# A nanobody against serine acetyltransferase

The target is serine acetyltransferase from Bacillota, an enzyme of cysteine biosynthesis, and the sequence used here may cover just one domain. Its site is a patch of loops where charged and polar side chains mingle with nonpolar ones.

Target sequence: MWNILGLLCGFSIGLNCFEKGLSISHIGTIVVNHEAKIGENCRLHVCTNIGTGSPKIGNNVYIGPGAKIFGKIQVADGTQIGANAVVNKDFLEVNRTIVGVPAHYVEK

Starting nanobody: QVQLQESGGGLVQPGGSLRLSCAASGTIVSRNVMGWYRQAPGKERELVASILSNGDTNYAESVEGRFTISRDNVKNTLYLQMNSLKPEDTAMYYCRDYNNSSWGQGTQVTVSS

Here is the predicted structure of the unmutated complex.
């Protein structure tokens, strides 16, 4: 459920969606569906949406500005999600970077 | 070096159950992103179940509600409990460790009346 500070800062973040260590560097609109689960030490940027379908995100994930994540999917630990990426499928390789609409791995 | 050894496959009747095991060495299963894959004759290898390092699980739609992925930290072993087995579940089953890009050798599951 929302709190008053979250409303004033433009956050819509469900209770218990995040493990410890969430980092939000800038004030701005962030929407996280209550069904989402995100691991420890997530870095979360503005204009992001973690939407429906109960997406499950691992530890140490960077979520770039404007990223959209949804569906019955998993995103592995250490994933770096590029700005404005649309993440609608599983990305299970750890410590990789994904970009684009729809998202795909950046070639090593 | 990482080694993954699957076991627990076999011949079972439709509706039966099996538990697959993936014993690991050289890595710690409970810290890794792990998965079970299967490959039926003439088909591509497909993801069946996966577990993130934090314990969150996900399943292919075809096995949801029938299969359960789990792990045992003491035994350093990944499991796949398979209930209500169907002939369509017949395949070679493989363990995958995403942190080390490693595969096991596979264990055969055959569901036949």
């Amino acid at each position: 459920m929302w709190n008053i500070l979250g409303l004033l800062c433009g956050f819509s973040i469900g209770l218990n969606c995040f493990e410890k260590g969430l980092s939000i560097s800038h004030i701005g609109t962030i929407v996280v569906n209550h069904e989402a689960k995100i691991g420890e030490n997530c870095r979360l940027h503005v204009c992001t949406n973690i939407g429906t379908g109960s997406p499950k995100i691992g530890n140490n994930v960077y979520i770039g500005p404007g990223a959209k994540i949804f569906g019955k999917i998993q995103v592995a630990d250490g994933t770096q999600i590029g700005a404005n990426a649309v993440v609608n499928k599983d990305f299970l390789e750890v410590n990789r970077t994904i970009v684009g609409v729809p998202a795909h791995y950046v070639e090593k | 070096q990482v080694q993954l050894q699957e076991s627990g496959g076999g011949l079972v009747q439709p509706g039966g159950s099996l538990r697959l095991s993936c014993a690991a060495s050289g890595t710690i299963v409970s810290r890794n992103v792990m998965g079970w894959y299967r490959q039926a004759p003439g088909k591509e290898r497909e993801l069946v179940a996966s577990i993130l390092s934090n314990g969150d699980t996900n399943y292919a739609e075809s096995v949801e509600g029938r299969f359960t992925i789990s792990r045992d930290n003491v035994k350093n072993t990944l499991y796949l409990q398979m209930n209500s087995l169907k002939p369509e579940d017949t395949a070679m089953y493989y363990c995958r460790d995403y942190n080390n890009s490693s595969w096991g050798q596979g264990t055969q599951v055959t569901v036949s009346s």

Residues are numbered sequentially along each chain, not by an antibody scheme. All structures and binding outcomes here are computed, and none has been checked by experiment.

At the start, the binder's CDR2 loop lies along target Lys56, Lys72, Gln74 and Asp77, while CDR1 and CDR3 meet the stretch from target Leu92 to Val94. Each candidate is compared with its parent, the best design up to that point.

## CDR1 and CDR3 beside the target's Leu92 and Val94

Once V33A is introduced, the predicted interaction between binder and target weakens sharply. In the parent, CDR1 residue Val33 rests against target Val94. The alanine candidate yields no reliable model of the complex, so the idea that its short side chain leaves a gap is only an inference.

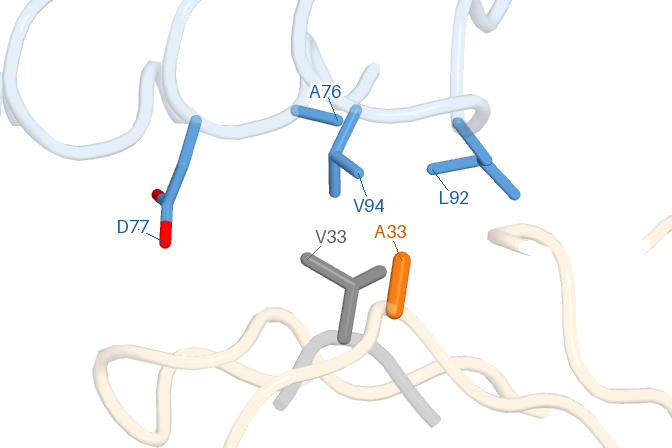
V33A near target Ala76, Asp77, Leu92 and Val94, with the old side chain gray, the new one orange and target residues blue. Throughout, dashed lines are the polar contacts of just the one model drawn; only those that persist from model to model count as bonds in the text.

Carrying V33Y, the binder is expected to bind the target far less readily. Again no dependable placement emerges to replace valine's contact with target Val94. Since shrinking and enlarging the side chain both cost so much, the position probably needs a close match in size.

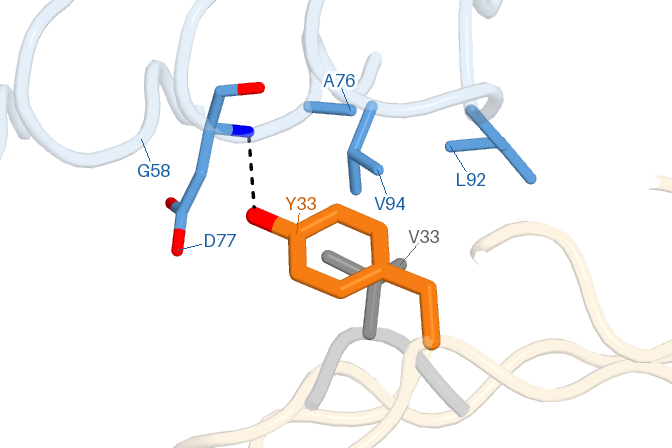
V33Y beside target Gly58, Ala76, Asp77, Leu92 and Val94.

Predicted binding with Y98W worsens greatly. Tyr98, in CDR3, lies against target Leu92 and Glu93, and tryptophan touches the same residues. The contacts do not explain the loss, though the larger ring system may fit awkwardly.

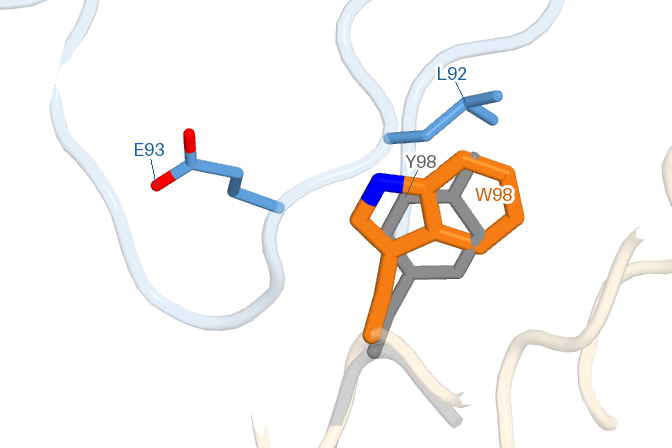
Y98W with target Leu92 and Glu93.

## CDR2 between the target's Lys37 and Gln74

Once D56Y is introduced, the modelled interaction strengthens. The binder's Asp56 leans on target Lys56 and makes a backbone hydrogen bond to target Gln74. Tyrosine keeps these contacts, spreads onto target Lys37, Ile38 and Ile57, and hydrogen-bonds to target Glu19. Nearby, binder Asn54 gains a hydrogen bond to target Asn59.

The ring probably suits this spot because lysine stems and isoleucines offer hydrocarbon surface, while the hydroxyl finds a polar partner. This candidate becomes the parent.

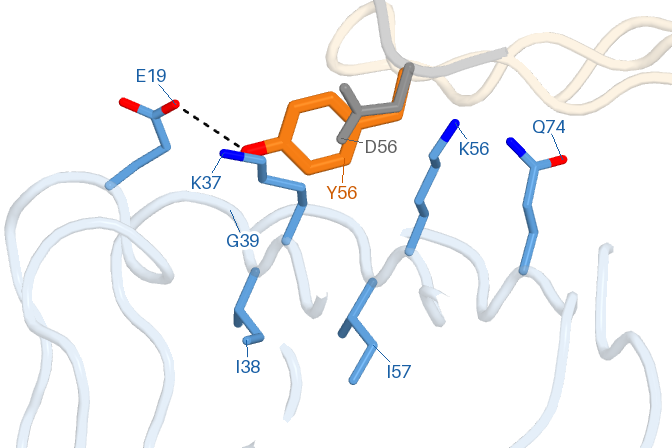
D56Y among target Glu19, Lys37, Ile38, Lys56, Ile57 and Gln74.

With L52F, the binder is predicted to bind much less readily. Leu52 of CDR2 sits against target Ile57 and Gln74. Phenylalanine keeps Gln74 and trades Ile57 for target Gly58, Val75, Ala76 and Leu92. However, the backbone hydrogen bonds from binder Tyr56 to target Gln74 and from binder Tyr59 to target Lys72 disappear, suggesting that the ring pushes the loop out of position.

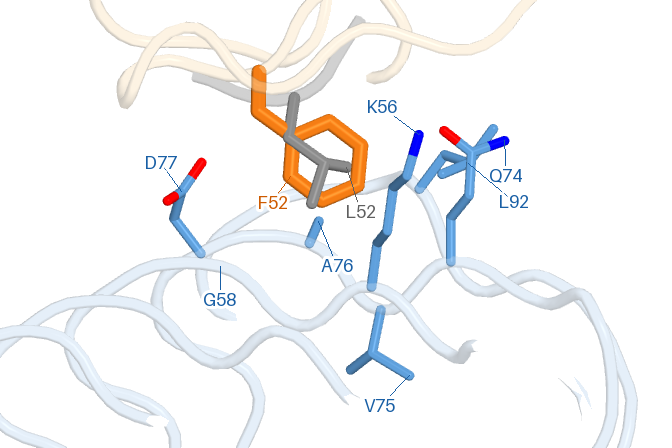
L52F near target Gly58, Gln74, Val75, Ala76 and Leu92.

Computed binding with Y56R worsens markedly. Arginine turns the hydrogen bond with target Glu19 into a salt bridge and keeps the backbone bond to target Gln74, but gives up target Ile38 and Ile57. It also brings positive charge against target Lys37 and Lys56. The salt bridge apparently cannot repay the lost packing and likely repulsion.

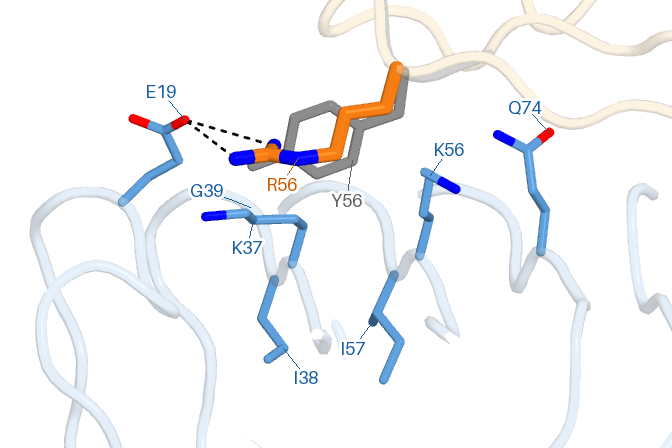
Y56R among target Glu19, Lys37, Ile38, Lys56, Ile57 and Gln74.

## Around the target's Asp90 and Leu92

Once Y98E is introduced, the predicted interaction weakens. In this parent, binder Tyr98 touches only target Leu92. Glutamate keeps that contact, and binder Ser50 now reaches Leu92 too. The contacts reveal no loss, but a carboxylate is plausibly a poorer neighbor for leucine than a ring is.

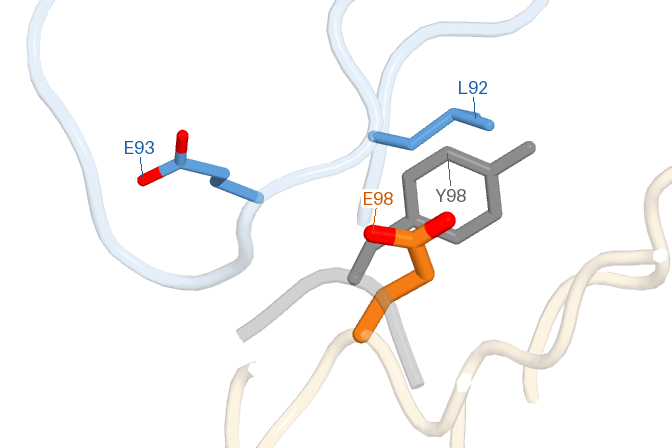
Y98E with target Leu92 and Glu93.

Bearing S50K, the binder is expected to bind less readily. Ser50, at the start of CDR2, hydrogen-bonds to target Gln74. Lysine instead lies along target Gln74 and Leu92 and forms a salt bridge with target Asp90. The short hydrogen bond, or serine's compactness, seems worth more than the new charge pair.

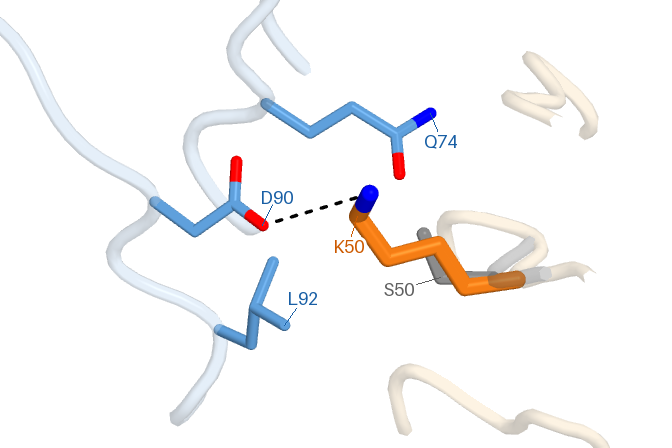
S50K beside target Gln74, Asp90 and Leu92.

Modelled binding with S50F worsens steeply. Phenylalanine cannot reproduce serine's hydrogen bond to target Gln74, and the complex no longer settles into a credible arrangement. A rigid ring may be harder to accommodate here than flexible lysine.

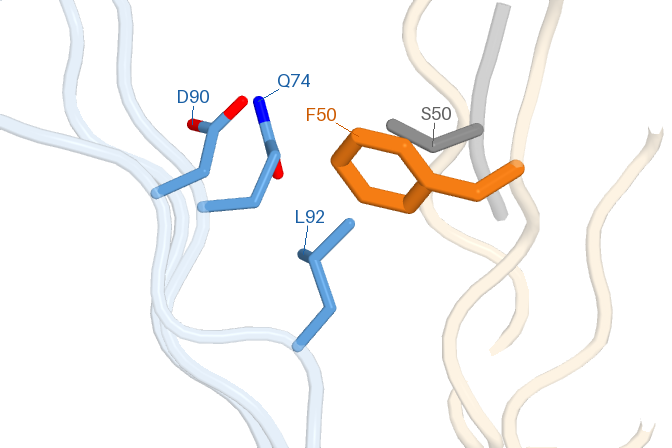
S50F beside target Gln74, Asp90 and Leu92.

Once N58R is introduced, the computed interaction weakens. In this parent, CDR2 residue Asn58 hydrogen-bonds to target Lys56 and touches target Gln74. Arginine keeps Gln74, lies against target Lys72, hydrogen-bonds to its backbone and forms a salt bridge with target Asp90. The Lys56 bond is lost, however, and a neutral amide probably suits these lysine surroundings better than another positive charge.

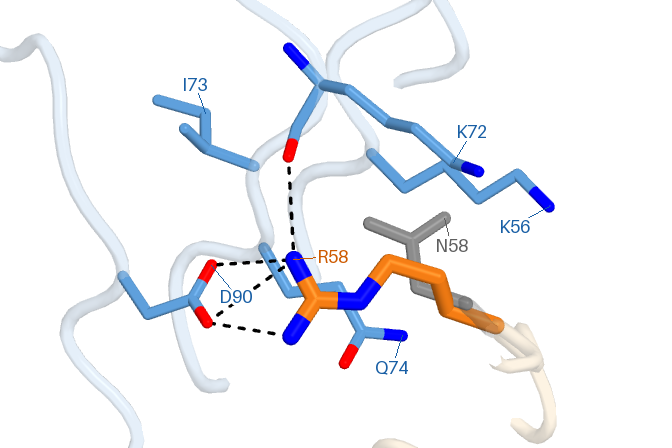
N58R among target Lys56, Lys72, Ile73, Gln74 and Asp90.

## Around the target's Gln74, Ala76 and Asp77

With V33L, the binder is predicted to bind far less readily. Binder Val33 nestles against target Ala76 and Leu92 in the current parent, whereas the leucine candidate cannot be placed with confidence. Leucine is also nonpolar and just one carbon larger, which suggests that valine's particular size and branching matter.

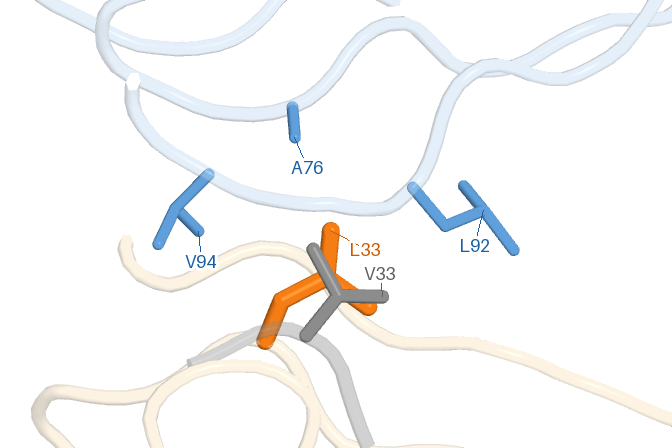
V33L near target Ala76, Leu92 and Val94.

Predicted binding with S53Y worsens greatly. Ser53 of CDR2 sits against target Asp77 and hydrogen-bonds to it through both backbone and side chain. The tyrosine candidate gives no trustworthy complex. It still offers a hydroxyl, but presumably holds it too far out to stand in for serine's.

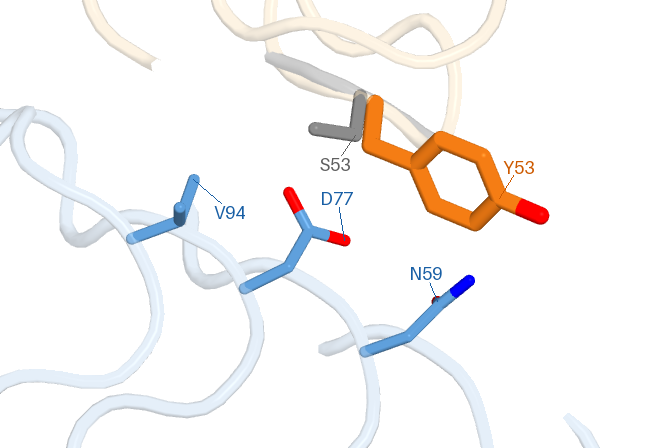
S53Y near target Asn59, Asp77 and Val94.

Once S50L is introduced, the modelled interaction weakens sharply. Leucine lacks the hydroxyl with which binder Ser50 engages target Gln74, and no convincing binding geometry is found. As with phenylalanine, nonpolar bulk appears unwelcome here, despite the nearby target Leu92.

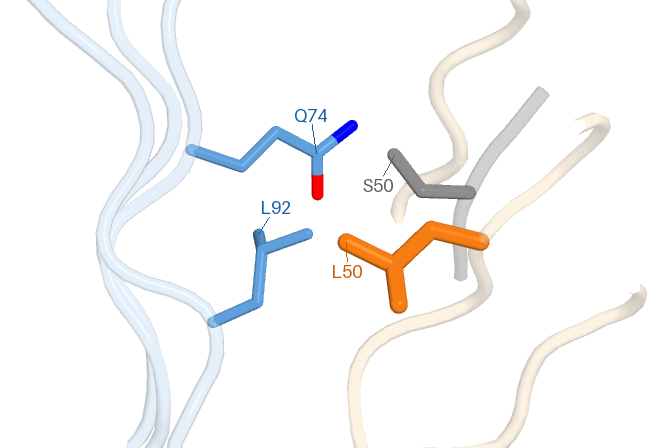
S50L beside target Gln74 and Leu92.

Carrying S53L, the binder is expected to bind less readily. Leucine preserves the backbone hydrogen bond and packing with target Asp77 and adds contact with target Val94, but serine's side-chain hydrogen bond is gone. Together with the tyrosine result, this suggests that the aspartate is best met by a small donor.

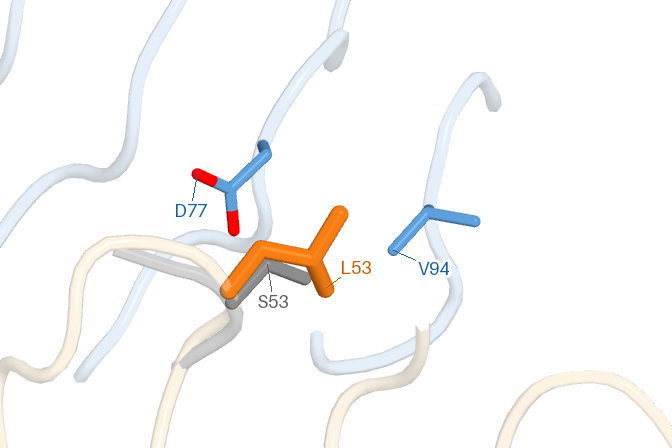
S53L with target Asp77 and Val94.

## CDR2 and the target's charged residues

Computed binding with Y56K worsens markedly. Lysine still touches target Lys37 and Lys56 and keeps the backbone bond to target Gln74, but loses tyrosine's contacts with target Glu19, Ile38 and Ile57. Binder Asn54 switches its hydrogen bond from target Asn59 to the backbone of target Ile57. Binder Thr57 gains a backbone bond to Gln74, and binder Ser50 meets target Leu92. As with arginine, replacing the ring with a positive charge beside lysines is the likely problem.

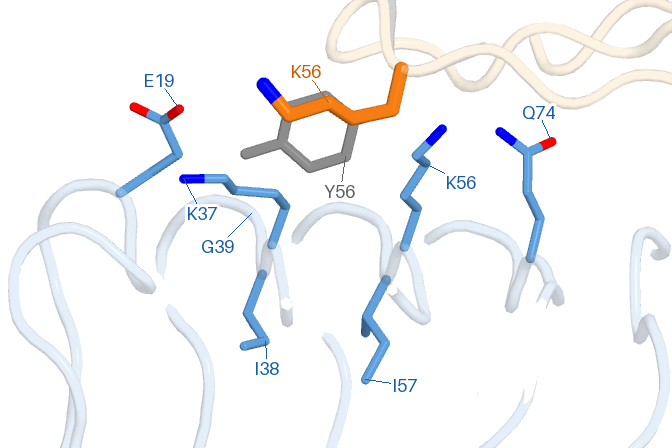
Y56K among target Glu19, Lys37, Ile38, Lys56, Ile57 and Gln74.

Once L52D is introduced, the predicted interaction weakens. Leucine's packing against target Ile57 and Gln74 is lost, and the new carboxylate sits near the like charge of target Asp77. Binder Ser50, Ser53 and Asn58 pick up contacts with target Leu92, Asn59 and Lys72, respectively, but these apparently do not compensate. Position 52 seems to call for a nonpolar side chain smaller than phenylalanine.

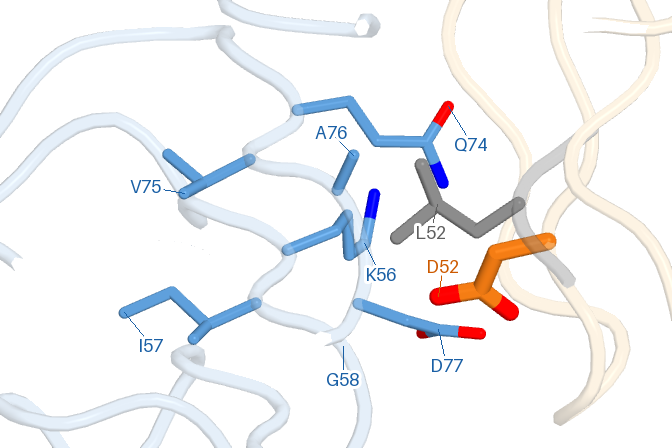
L52D near target Ile57, Gln74 and Asp77.

## The binder's face toward the target's Asp90 to Val94

With Y98F, the binder is predicted to bind more readily. Phenylalanine lies against target Leu92 just as tyrosine does, so the contacts alone do not account for the gain. Tyrosine's hydroxyl has no hydrogen-bond partner on the target, and removing it may spare the cost of shielding a polar group from water. A modest nonpolar ring would also fit the results with tryptophan and glutamate. This candidate becomes the parent, carrying D56Y + Y98F.

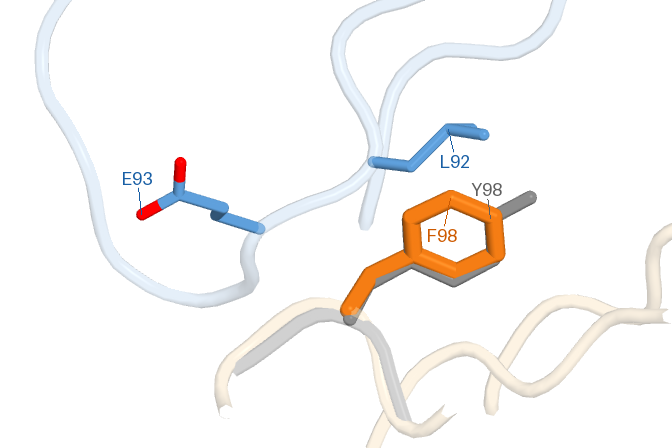
Y98F with target Leu92 and Glu93.

Modelled binding with R31L worsens. Arg31 of CDR1 only grazes target Val94, and leucine makes no consistent contact with the target. Binder Arg96 even gains a salt bridge with target Glu93. These contacts leave the decline unexplained.

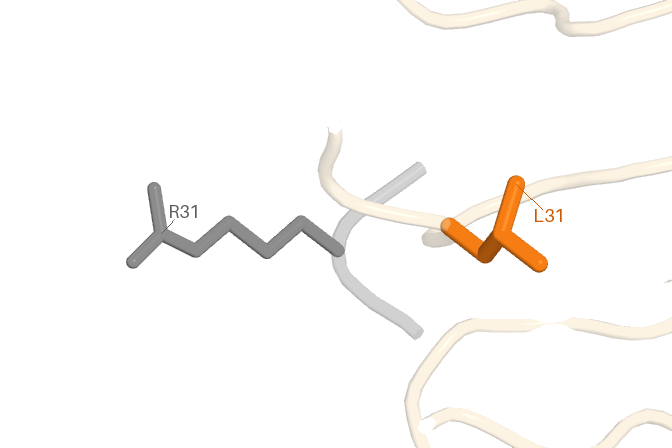
R31L with the old binder laid onto the new pose and no target residue close enough to be drawn.

Once S50K is introduced into this newer parent, the predicted interaction weakens sharply. Lysine again exchanges serine's hydrogen bond to target Gln74 for packing on target Gln74 and Leu92 and a salt bridge with target Asp90. Binder Tyr56 adds contact with target Ile57 and a hydrogen bond to the backbone of target Ile38. The contacts do not show why the penalty is larger this time, but both parents fare better with serine.

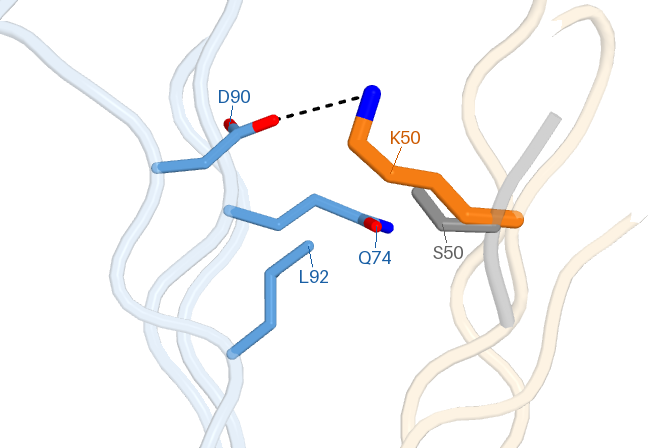
S50K beside target Gln74, Asp90 and Leu92.

## The whole interface

The best design overall carries D56Y + Y98F. It is predicted to bind better than the starting nanobody, and its modelled interface is of moderate confidence.

Final nanobody: QVQLQESGGGLVQPGGSLRLSCAASGTIVSRNVMGWYRQAPGKERELVASILSNGYTNYAESVEGRFTISRDNVKNTLYLQMNSLKPEDTAMYYCRDFNNSSWGQGTQVTVSS

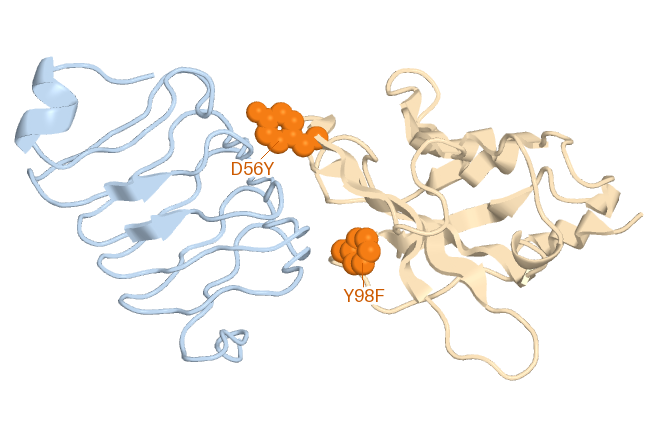
The final complex, with the target pale blue, the binder pale orange and the side chains that differ from the start as orange spheres.

The predictions favor an interface carried by CDR2. Binder position 56 does best with tyrosine, whose ring covers target Lys37, Ile38 and Lys56 while its hydroxyl reaches target Glu19. Positions 50 and 53 favor small serines that hydrogen-bond to target Gln74 and Asp77. Position 52 favors leucine against target Ile57, Gln74 and Val75, and position 58 favors neutral asparagine beside target Lys56.

Around target Leu92, the predictions favor closely sized nonpolar side chains: valine at binder position 33 and phenylalanine at 98. Binder Arg31 is also preferred over leucine, for unclear reasons. Binder Asn54, Thr57, Tyr59, Glu64 and Asn99 supply further polar contacts, including Glu64's salt bridge with target Lys72, but their tolerance for mutation is untested.

The predictions disfavor extra bulk at binder positions 33, 50, 52, 53 and 98, shrinking position 33, negative charge at 52 or 98, and positive charge at 50, 56 or 58, even where it creates a salt bridge. Above all, they favor side chains that fit the available space and preserve the hydrogen bonds along CDR2.